# Side-chain changes at the interface of a minibinder and a HIT domain-containing protein

Target, a HIT domain-containing protein from Hyphomicrobiales (possibly one domain of it): MGDMYAQISRAWTVVMADGSVGNCRWCLANGLAGSDPAASNETQYMMLKATLPNPSAMIMPYRHVETPFEFSSEEWSDLGEMLTEAKRQLDQFQPEGFTIGWNVGAIGGQHIFHAHMHVVCRYEKDPKAGQGIRDFLR

Starting minibinder, 88 residues: SDDEETAAERMFPPEARALIAEAKRLRRAVREGTESPEAIVPQVVDLAFDIRRFIDANPGRQRQAAAIRQNFARLVMAIMENPRFGLN

A model of the two together, with the target as the first chain:
């Protein structure tokens, strides 16, 4: 009768083998992302955060890679397509501009080590309107 | 809702859609308590092997494999969190 736990554990191993890394939130297979993708293609999926003050999207490969420096040519091509889709969905929030990019490495501000590109709606009303990546060069 | 087929899933081939639908059906049965743990667990094991066969036969379908695994993971989490199964 401890048999039920063993059966579920075996089923998990059967399904998840070679499909994810540990408890990574952005390995979609782990089921930890909290929602279904808002869009996807063969190598990339997108999550949409429609909440104020800055609606945004995140675009991530299915493959567990930590940085965009490790993307394949196909992953880069699919990312370009997905970025166009991100803009299409974010246009409903009437962005006045965007900040787009990755934080790479802990020193670069990366907290979850599965590459995720932010696409962030920006507005003149933002407390830091007009401040972007160049602010790190001061 | 989590129980409904997403727009993306609707575009998948029939076999991928069927695997996702079965994961959702079982998750609903766990949540609603309509089947006993003893009835549910063998069906989860059967689904796991069906999923494995699909993944092995379709190594180039990353998008579909990720969606299937996501739904299977949600089913397992629902089981682990449900007191009726006594696994937590």
């Amino acid at each position: 009768m401890g048999d039920m736990y063993a059966q579920i554990s075996r089923a998990w191993t059967v399904v998840m083998a070679d499909g994810s890394v540990g408890n990574c939130r952005w390995c979609l297979a782990n089921g930890l992302a909290g929602s279904d993708p808002a869009a996807s293609n063969e190598t990339q999926y997108m999550m949409l955060k429609a909440t104020l003050p800055n609606p945004s999207a995140m675009i991530m490969p299915y493959r567990h890679v930590e940085t965009p420096f490790e993307f394949s040519s196909e992953e880069w091509s699919d990312l370009g397509e997905m970025l166009t889709e991100a803009k299409r969905q974010l246009d409903q929030f009437q962005p006045e501009g965007f900040t787009i990019g990755w934080n790479v490495g802990a020193i670069g501000g990366q907290h979850i080590f599965h590459a995720h590109m932010h696409v962030v709606c920006r507005y003149e009303k933002d407390p830091k309107a007009g401040q972007g990546i160049r602010d790190f060069l001061r | 809702s989590d129980d409904e087929e997403t727009a993306a899933e609707r575009m998948f081939p029939p076999e991928a859609r069927a695997l996702i639908a079965e994961a959702k059906r079982l998750r609903r049965a766990v949540r609603e308590g309509t089947e006993s743990p003893e009835a549910i667990v063998p069906q989860v094991v059967d689904l796991a092997f069906d999923i494995r066969r699909f993944i092995d036969a379709n190594p180039g379908r990353q998008r579909q494999a990720a969606a299937i695994r996501q739904n299977f993971a949600r089913l397992v989490m629902a089981i682990m969190e449900n007191p009726r199964f006594g696994l937590n």

The site comprised the target's N-terminal helix from M4 to M16, the adjoining D18 loop, a stretch from L28 to E42, and Y62. The binder's helix 3 lay along the N-terminal helix, while its helix 4 met both that helix and the loops beyond. All structures and outcomes described here were computed, and statements about binding express the predicted quality of the interface without support from experiment. Each mutant was made from, and compared with, the best design so far, called the reference.

## The N-terminal helix and the D18 loop

With A73->Y, predicted affinity was essentially unchanged. The alanine in helix 4 had rested against target W12, and tyrosine kept that contact while reaching target A29. However, binder Q70 and R74 lost their hydrogen bonds to the backbone of target S35, and Q70 left target L28. The added packing may have been offset by these losses, and the change was not kept.

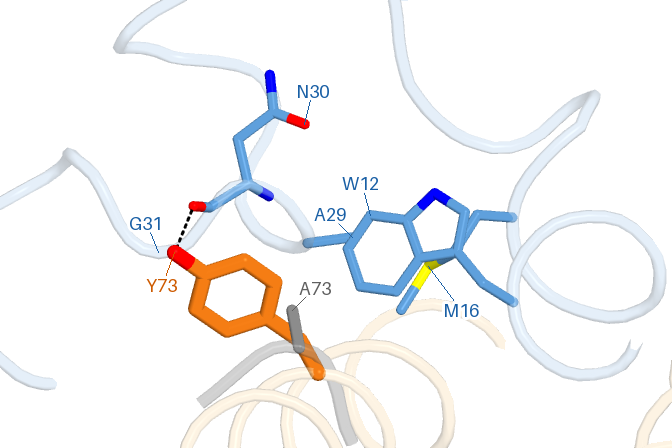
A73->Y near target W12, A29 and N30, with the old side chain in gray, the new one in orange and target residues in blue. Only one of the repeated predictions is pictured each time, with dashes for its possible hydrogen bonds; the discussion ignores those that don't recur across predictions.

R69->N weakened predicted binding. From helix 4, the arginine had formed a salt bridge with target D18 and hydrogen bonds to the backbone of target V15 and A17. Asparagine still touched target M16 and A29 but made none of these polar links, probably because it is short and uncharged. Binder R52 took up a bond to the V15 backbone, apparently without making up the loss.

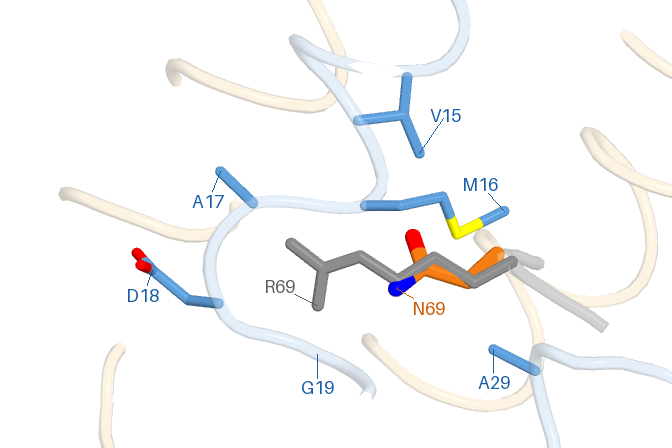
R69->N beside the target segment from V15 to G19 and target A29.

A48->Y gave a far poorer predicted binder. The alanine in helix 3 had sat against target A11. The mutant could not be placed reliably on the target, so its contacts are unknown, but a spot where two alanines meet probably leaves too little room for an aromatic ring.

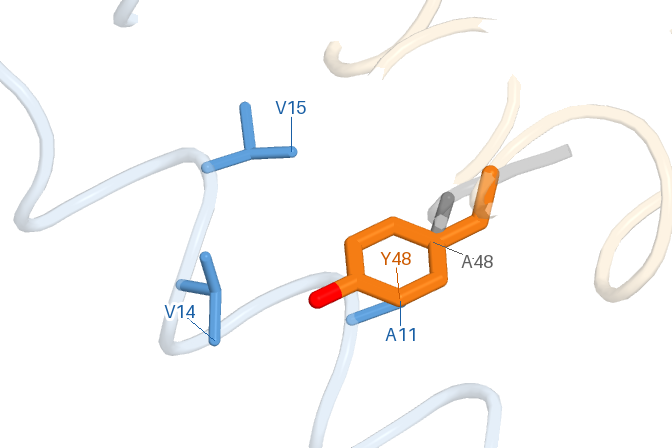
A48->Y facing target A11, V14 and V15.

Computed binding went down with R52->F. This helix 3 arginine had paired with target D18 and hydrogen-bonded to the backbone of target V14 and A17. Phenylalanine, which can do neither, retained only the packing against V14. The binder also shifted, and its R63 lost contacts with target S40 and N41, suggesting that R52 helped to position the wider interface.

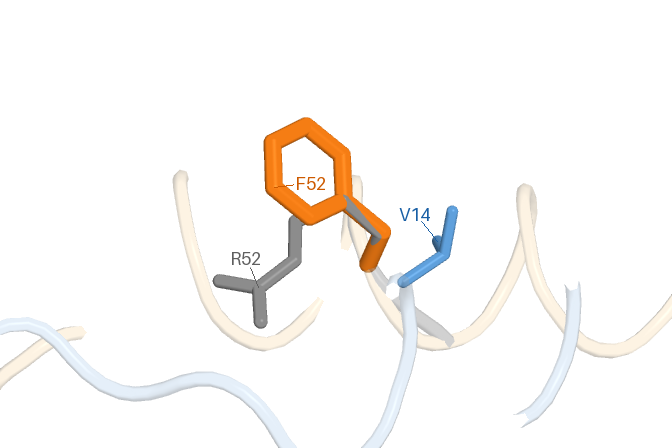
R52->F next to target V14, with the old binder superposed on the new pose.

## The start of helix 4 and the target loops

Q62->F left predicted binding about where it was and was not adopted. A backbone hydrogen bond from binder Q62 to target E42 gave way to packing of the new ring against target Y62, and binder A66 gained contact with target L28. The exchange of a polar link for nonpolar contact appeared to be roughly even.

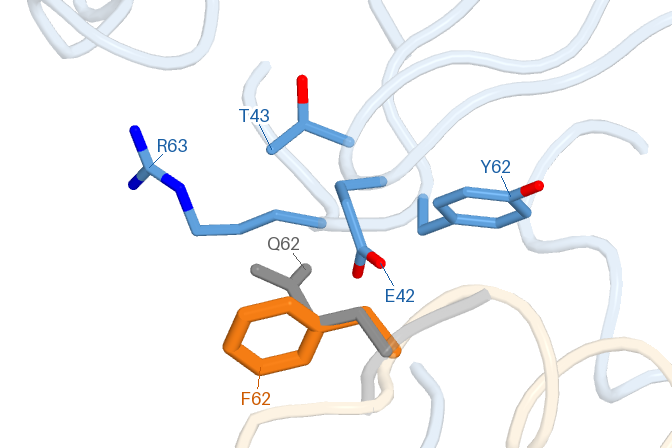
Binder Q62->F among target E42, T43, Y62 and R63.

With G60->K, predicted affinity increased greatly, and this mutant became the reference. Both glycine and lysine at this loop position only grazed target E42, although the backbone of binder R63 gained a hydrogen bond to E42. Lysine may have restrained a flexible loop or supplied favorable charge near the glutamate, but its direct contacts did not explain so large an effect.

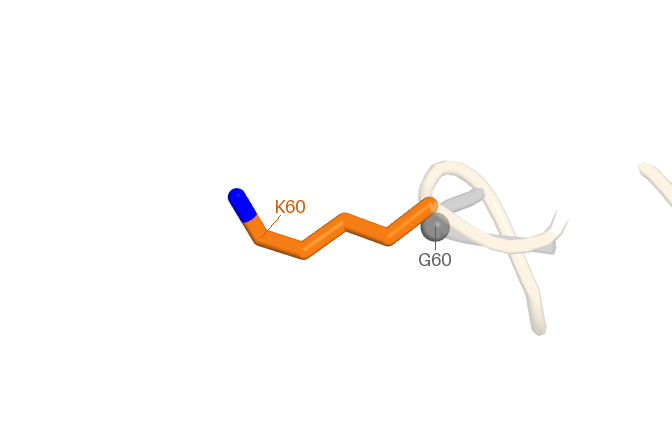
G60->K in a binder loop, with no target residue near enough to be drawn.

Q70->Y was predicted to destabilize the complex severely. The helix 4 glutamine had lain against target L28 and hydrogen-bonded to the backbone of target S35, whereas tyrosine contacted target G31 and L32. Binder K60 and Q62 found new contacts, but binder R63 lost its hold on the target's S40 backbone and N41. The bulky ring probably altered how the helix sat against these loops.

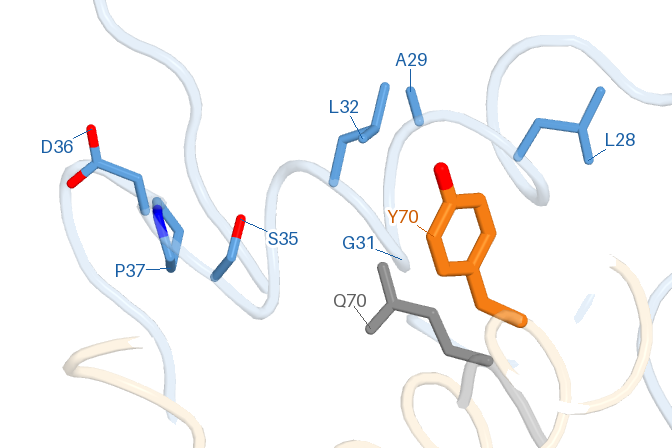
Q70->Y with target residues including L28, G31, L32 and S35.

## Nonpolar and polar contacts along helices 3 and 4

F72->Y produced a poorer predicted binder. Both rings, projecting from helix 4, packed against target A11 and V15, so the contacts offered no explanation. One possibility is that the added hydroxyl entered a nonpolar patch, giving up water without finding a hydrogen-bonding partner.

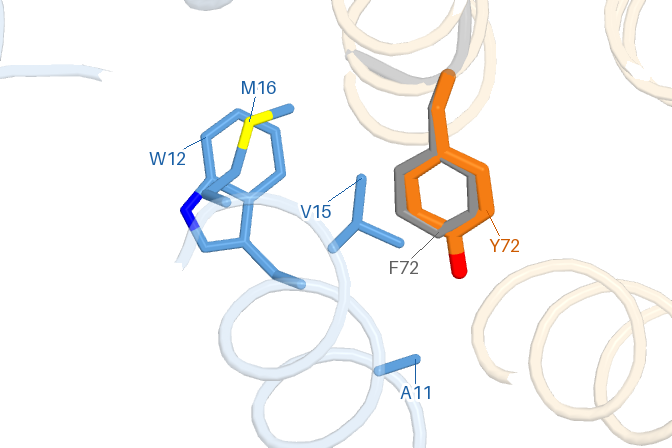
F72->Y against target A11, W12, V15 and M16.

Predicted affinity decreased with R63->M. The binder's arginine, early in helix 4, had hydrogen-bonded to both the side chain and backbone of target S40, bonded through its own backbone to target E42, and packed against these residues and target N41 and Y62. Methionine kept only the packing against S40. A long side chain without hydrogen-bond donors seemed unable to hold this polar loop.

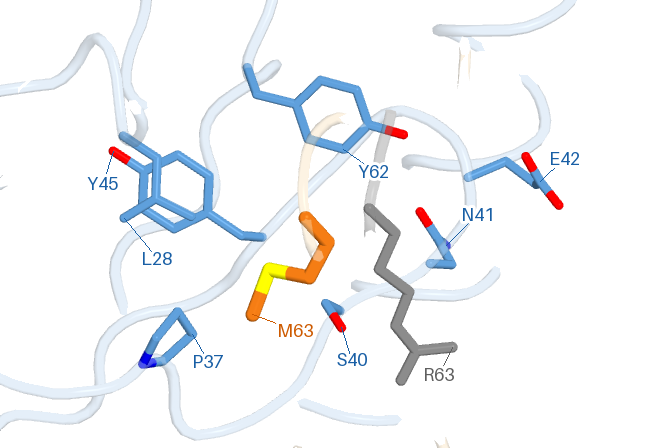
Binder R63->M with target residues including S40, N41, E42 and Y62.

Q62->K lowered computed binding. The binder's backbone bond to target E42 disappeared, and lysine found no lasting partner. The binder also moved, separating its R63 from target S40. Since phenylalanine had given up the same E42 bond without penalty in the starting design, the likelier causes were this movement and the lack of replacement packing at position 62.

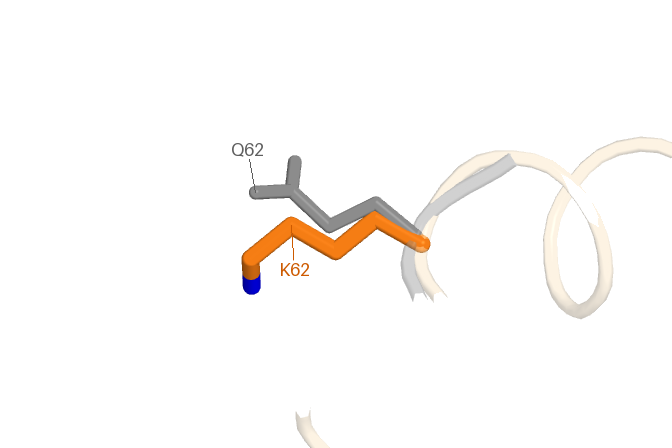
Q62->K, with the old binder superposed on the new pose and no target residue within drawing range.

A48->E made predicted binding much weaker. Glutamate touched target V14 and V15 as well as A11, but neighboring binder residues V45 and F49 came away from target Q7 and V14, respectively. Together with the tyrosine result, this suggested that the helices needed a small residue here to lie close together. Placing a charge against nonpolar side chains may have added to the cost.

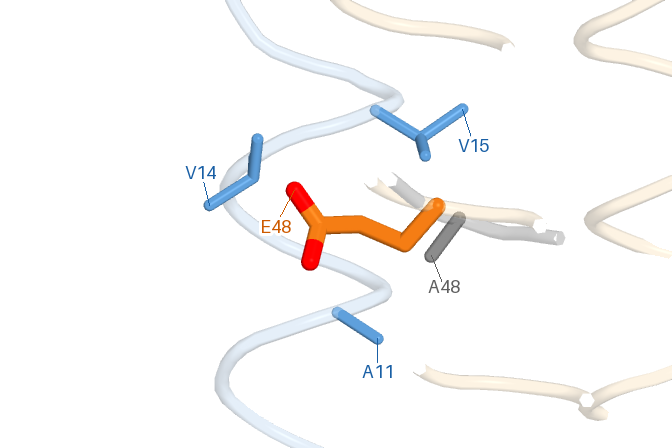
A48->E opposite target A11, V14 and V15.

Computed binding went down sharply with R63->K. Lysine preserved the positive charge and the packing against target S40, N41, E42 and Y62, yet the hydrogen bonds to S40 and E42 were gone. Methionine had lost them too, so the network probably depended on arginine's guanidinium group, which can donate several bonds at once. The contacts did not show why lysine carried the larger penalty.

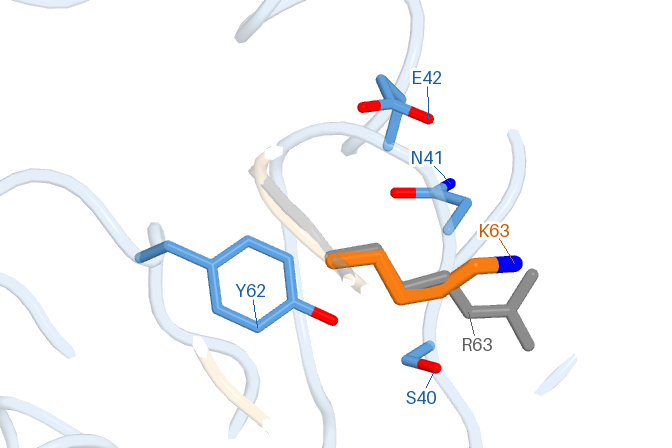
Binder R63->K beside target S40, N41, E42 and Y62.

R69->K made little difference to predicted affinity, and the reference kept its arginine. Lysine maintained the salt bridge with target D18 and the packing against target M16 and A29, and it bonded to the D18 backbone in place of the V15 and A17 backbones. Set beside the asparagine mutant, this implied that a positive side chain long enough to reach D18 was the main requirement.

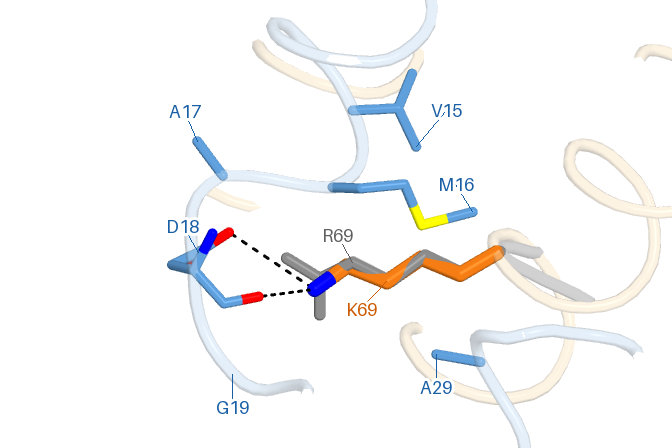
R69->K near target residues including V15, M16, D18 and A29.

## The later turns of helix 4

I79->V was predicted to destabilize the complex. Isoleucine had only brushed target I8, while valine packed against it, so the contacts did not account for the decline. The smaller side chain may have supported the binder's own core less well.

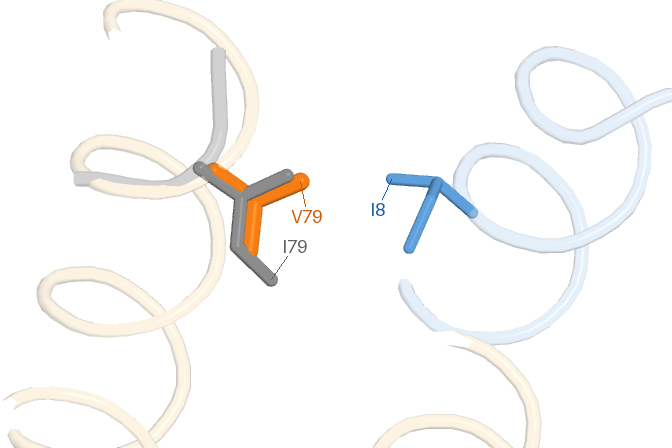
I79->V alongside target I8.

M77->R was predicted to stabilize the complex, and it joined G60->K in the reference. Methionine had simply rested on target G31. Arginine hydrogen-bonded to the backbone of target N30 and G31 and packed against target L32. Backbone carbonyls are often free where a helix ends, as the target's did here, and a long, positively charged donor probably suited them.

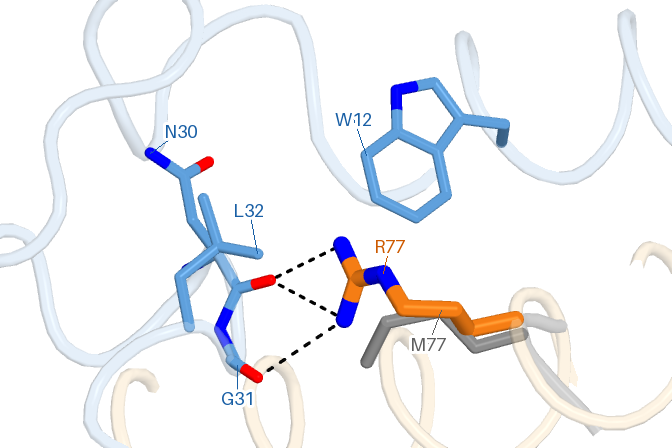
M77->R with target W12, N30, G31 and L32.

Predicted affinity decreased steeply with A73->V. Valine stayed on target W12 and exchanged target N30 for M16, while binder Q70 lost its bond to target S35 and binder T6 left target D36. Size alone was an unlikely cause, because tyrosine had been tolerated in the starting design despite also costing the Q70 bond. Valine branches next to the backbone, which may have crowded the interface or strained helix 4.

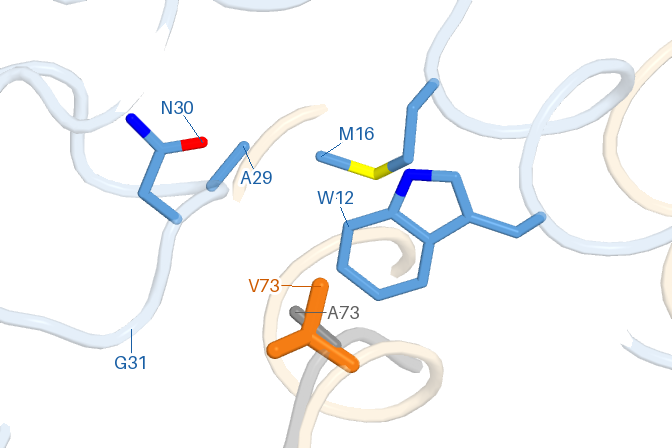
A73->V amid target residues including W12, M16 and N30.

## The binder's N-terminal region

P13->S led to weaker predicted binding. Neither residue at this loop position made a persistent contact with the target, leaving no direct explanation. Proline restricts the backbone and may have helped the binder hold its shape.

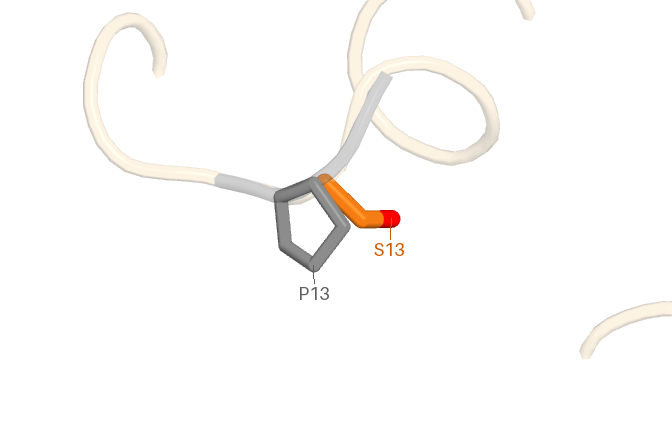
P13->S in a binder loop, with no target residue close enough to show.

With A8->M, computed binding held about level, and the change was not retained. Both side chains in helix 1 only skimmed target S40. Elsewhere, binder Q70 traded its bond to target S35 for a backbone bond with target A29, and binder R77 lost its bond to target G31. Position 8 seemed too peripheral for the longer side chain to add useful packing.

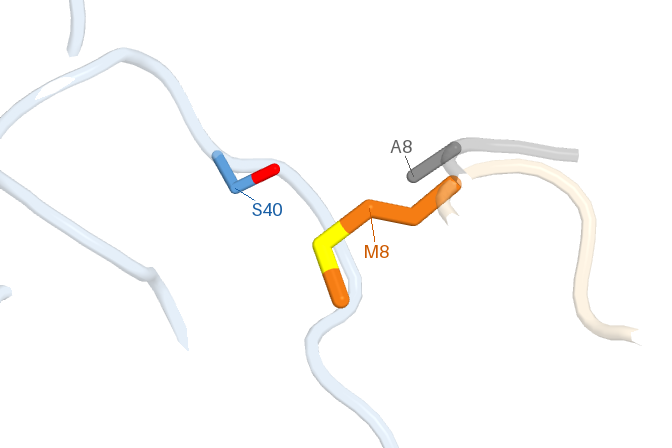
A8->M near target S40.

## The interface as a whole

The best design carried G60->K + M77->R. Its predicted binding was far stronger than that of the starting design, and its interface was modelled with confidence.

Final sequence: SDDEETAAERMFPPEARALIAEAKRLRRAVREGTESPEAIVPQVVDLAFDIRRFIDANPKRQRQAAAIRQNFARLVRAIMENPRFGLN

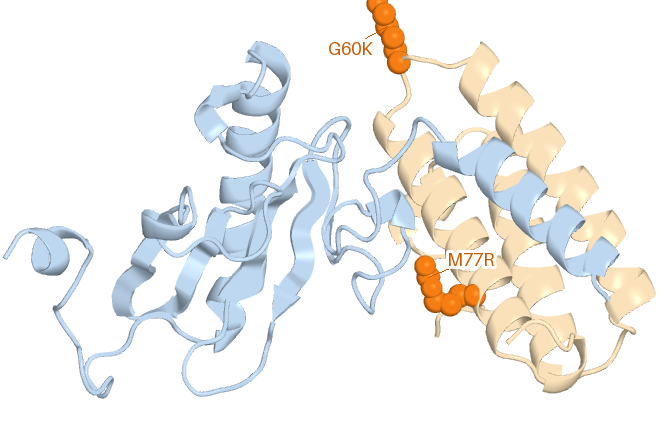
The final complex, with the target in pale blue, the binder in pale orange and the side chains from G60->K + M77->R as orange spheres.

Against the target's N-terminal helix, the predictions favored a close nonpolar fit, with a small alanine at binder position 48, phenylalanine at 72 and isoleucine at 79. Position 73 accepted alanine or tyrosine. Around this patch they favored polar side chains that reached the target's backbone and acidic groups: binder R52 and either arginine or lysine at 69 for target D18, arginine at 63 for the target's S40 loop, glutamine at 70 for target S35, and arginine at 77 for target N30 and G31. In the binder's loops, lysine at 60 and proline at 13 were preferred despite little or no direct contact.

The predictions argued against bulk or negative charge at binder position 48, valine at 73, tyrosine at 70 or 72, and replacements at 52 or 69 that gave up the salt bridge to target D18. Positive charge was favored only in particular places: lysine improved predicted binding at 60, was tolerated at 69, and weakened it at 62 and especially at 63.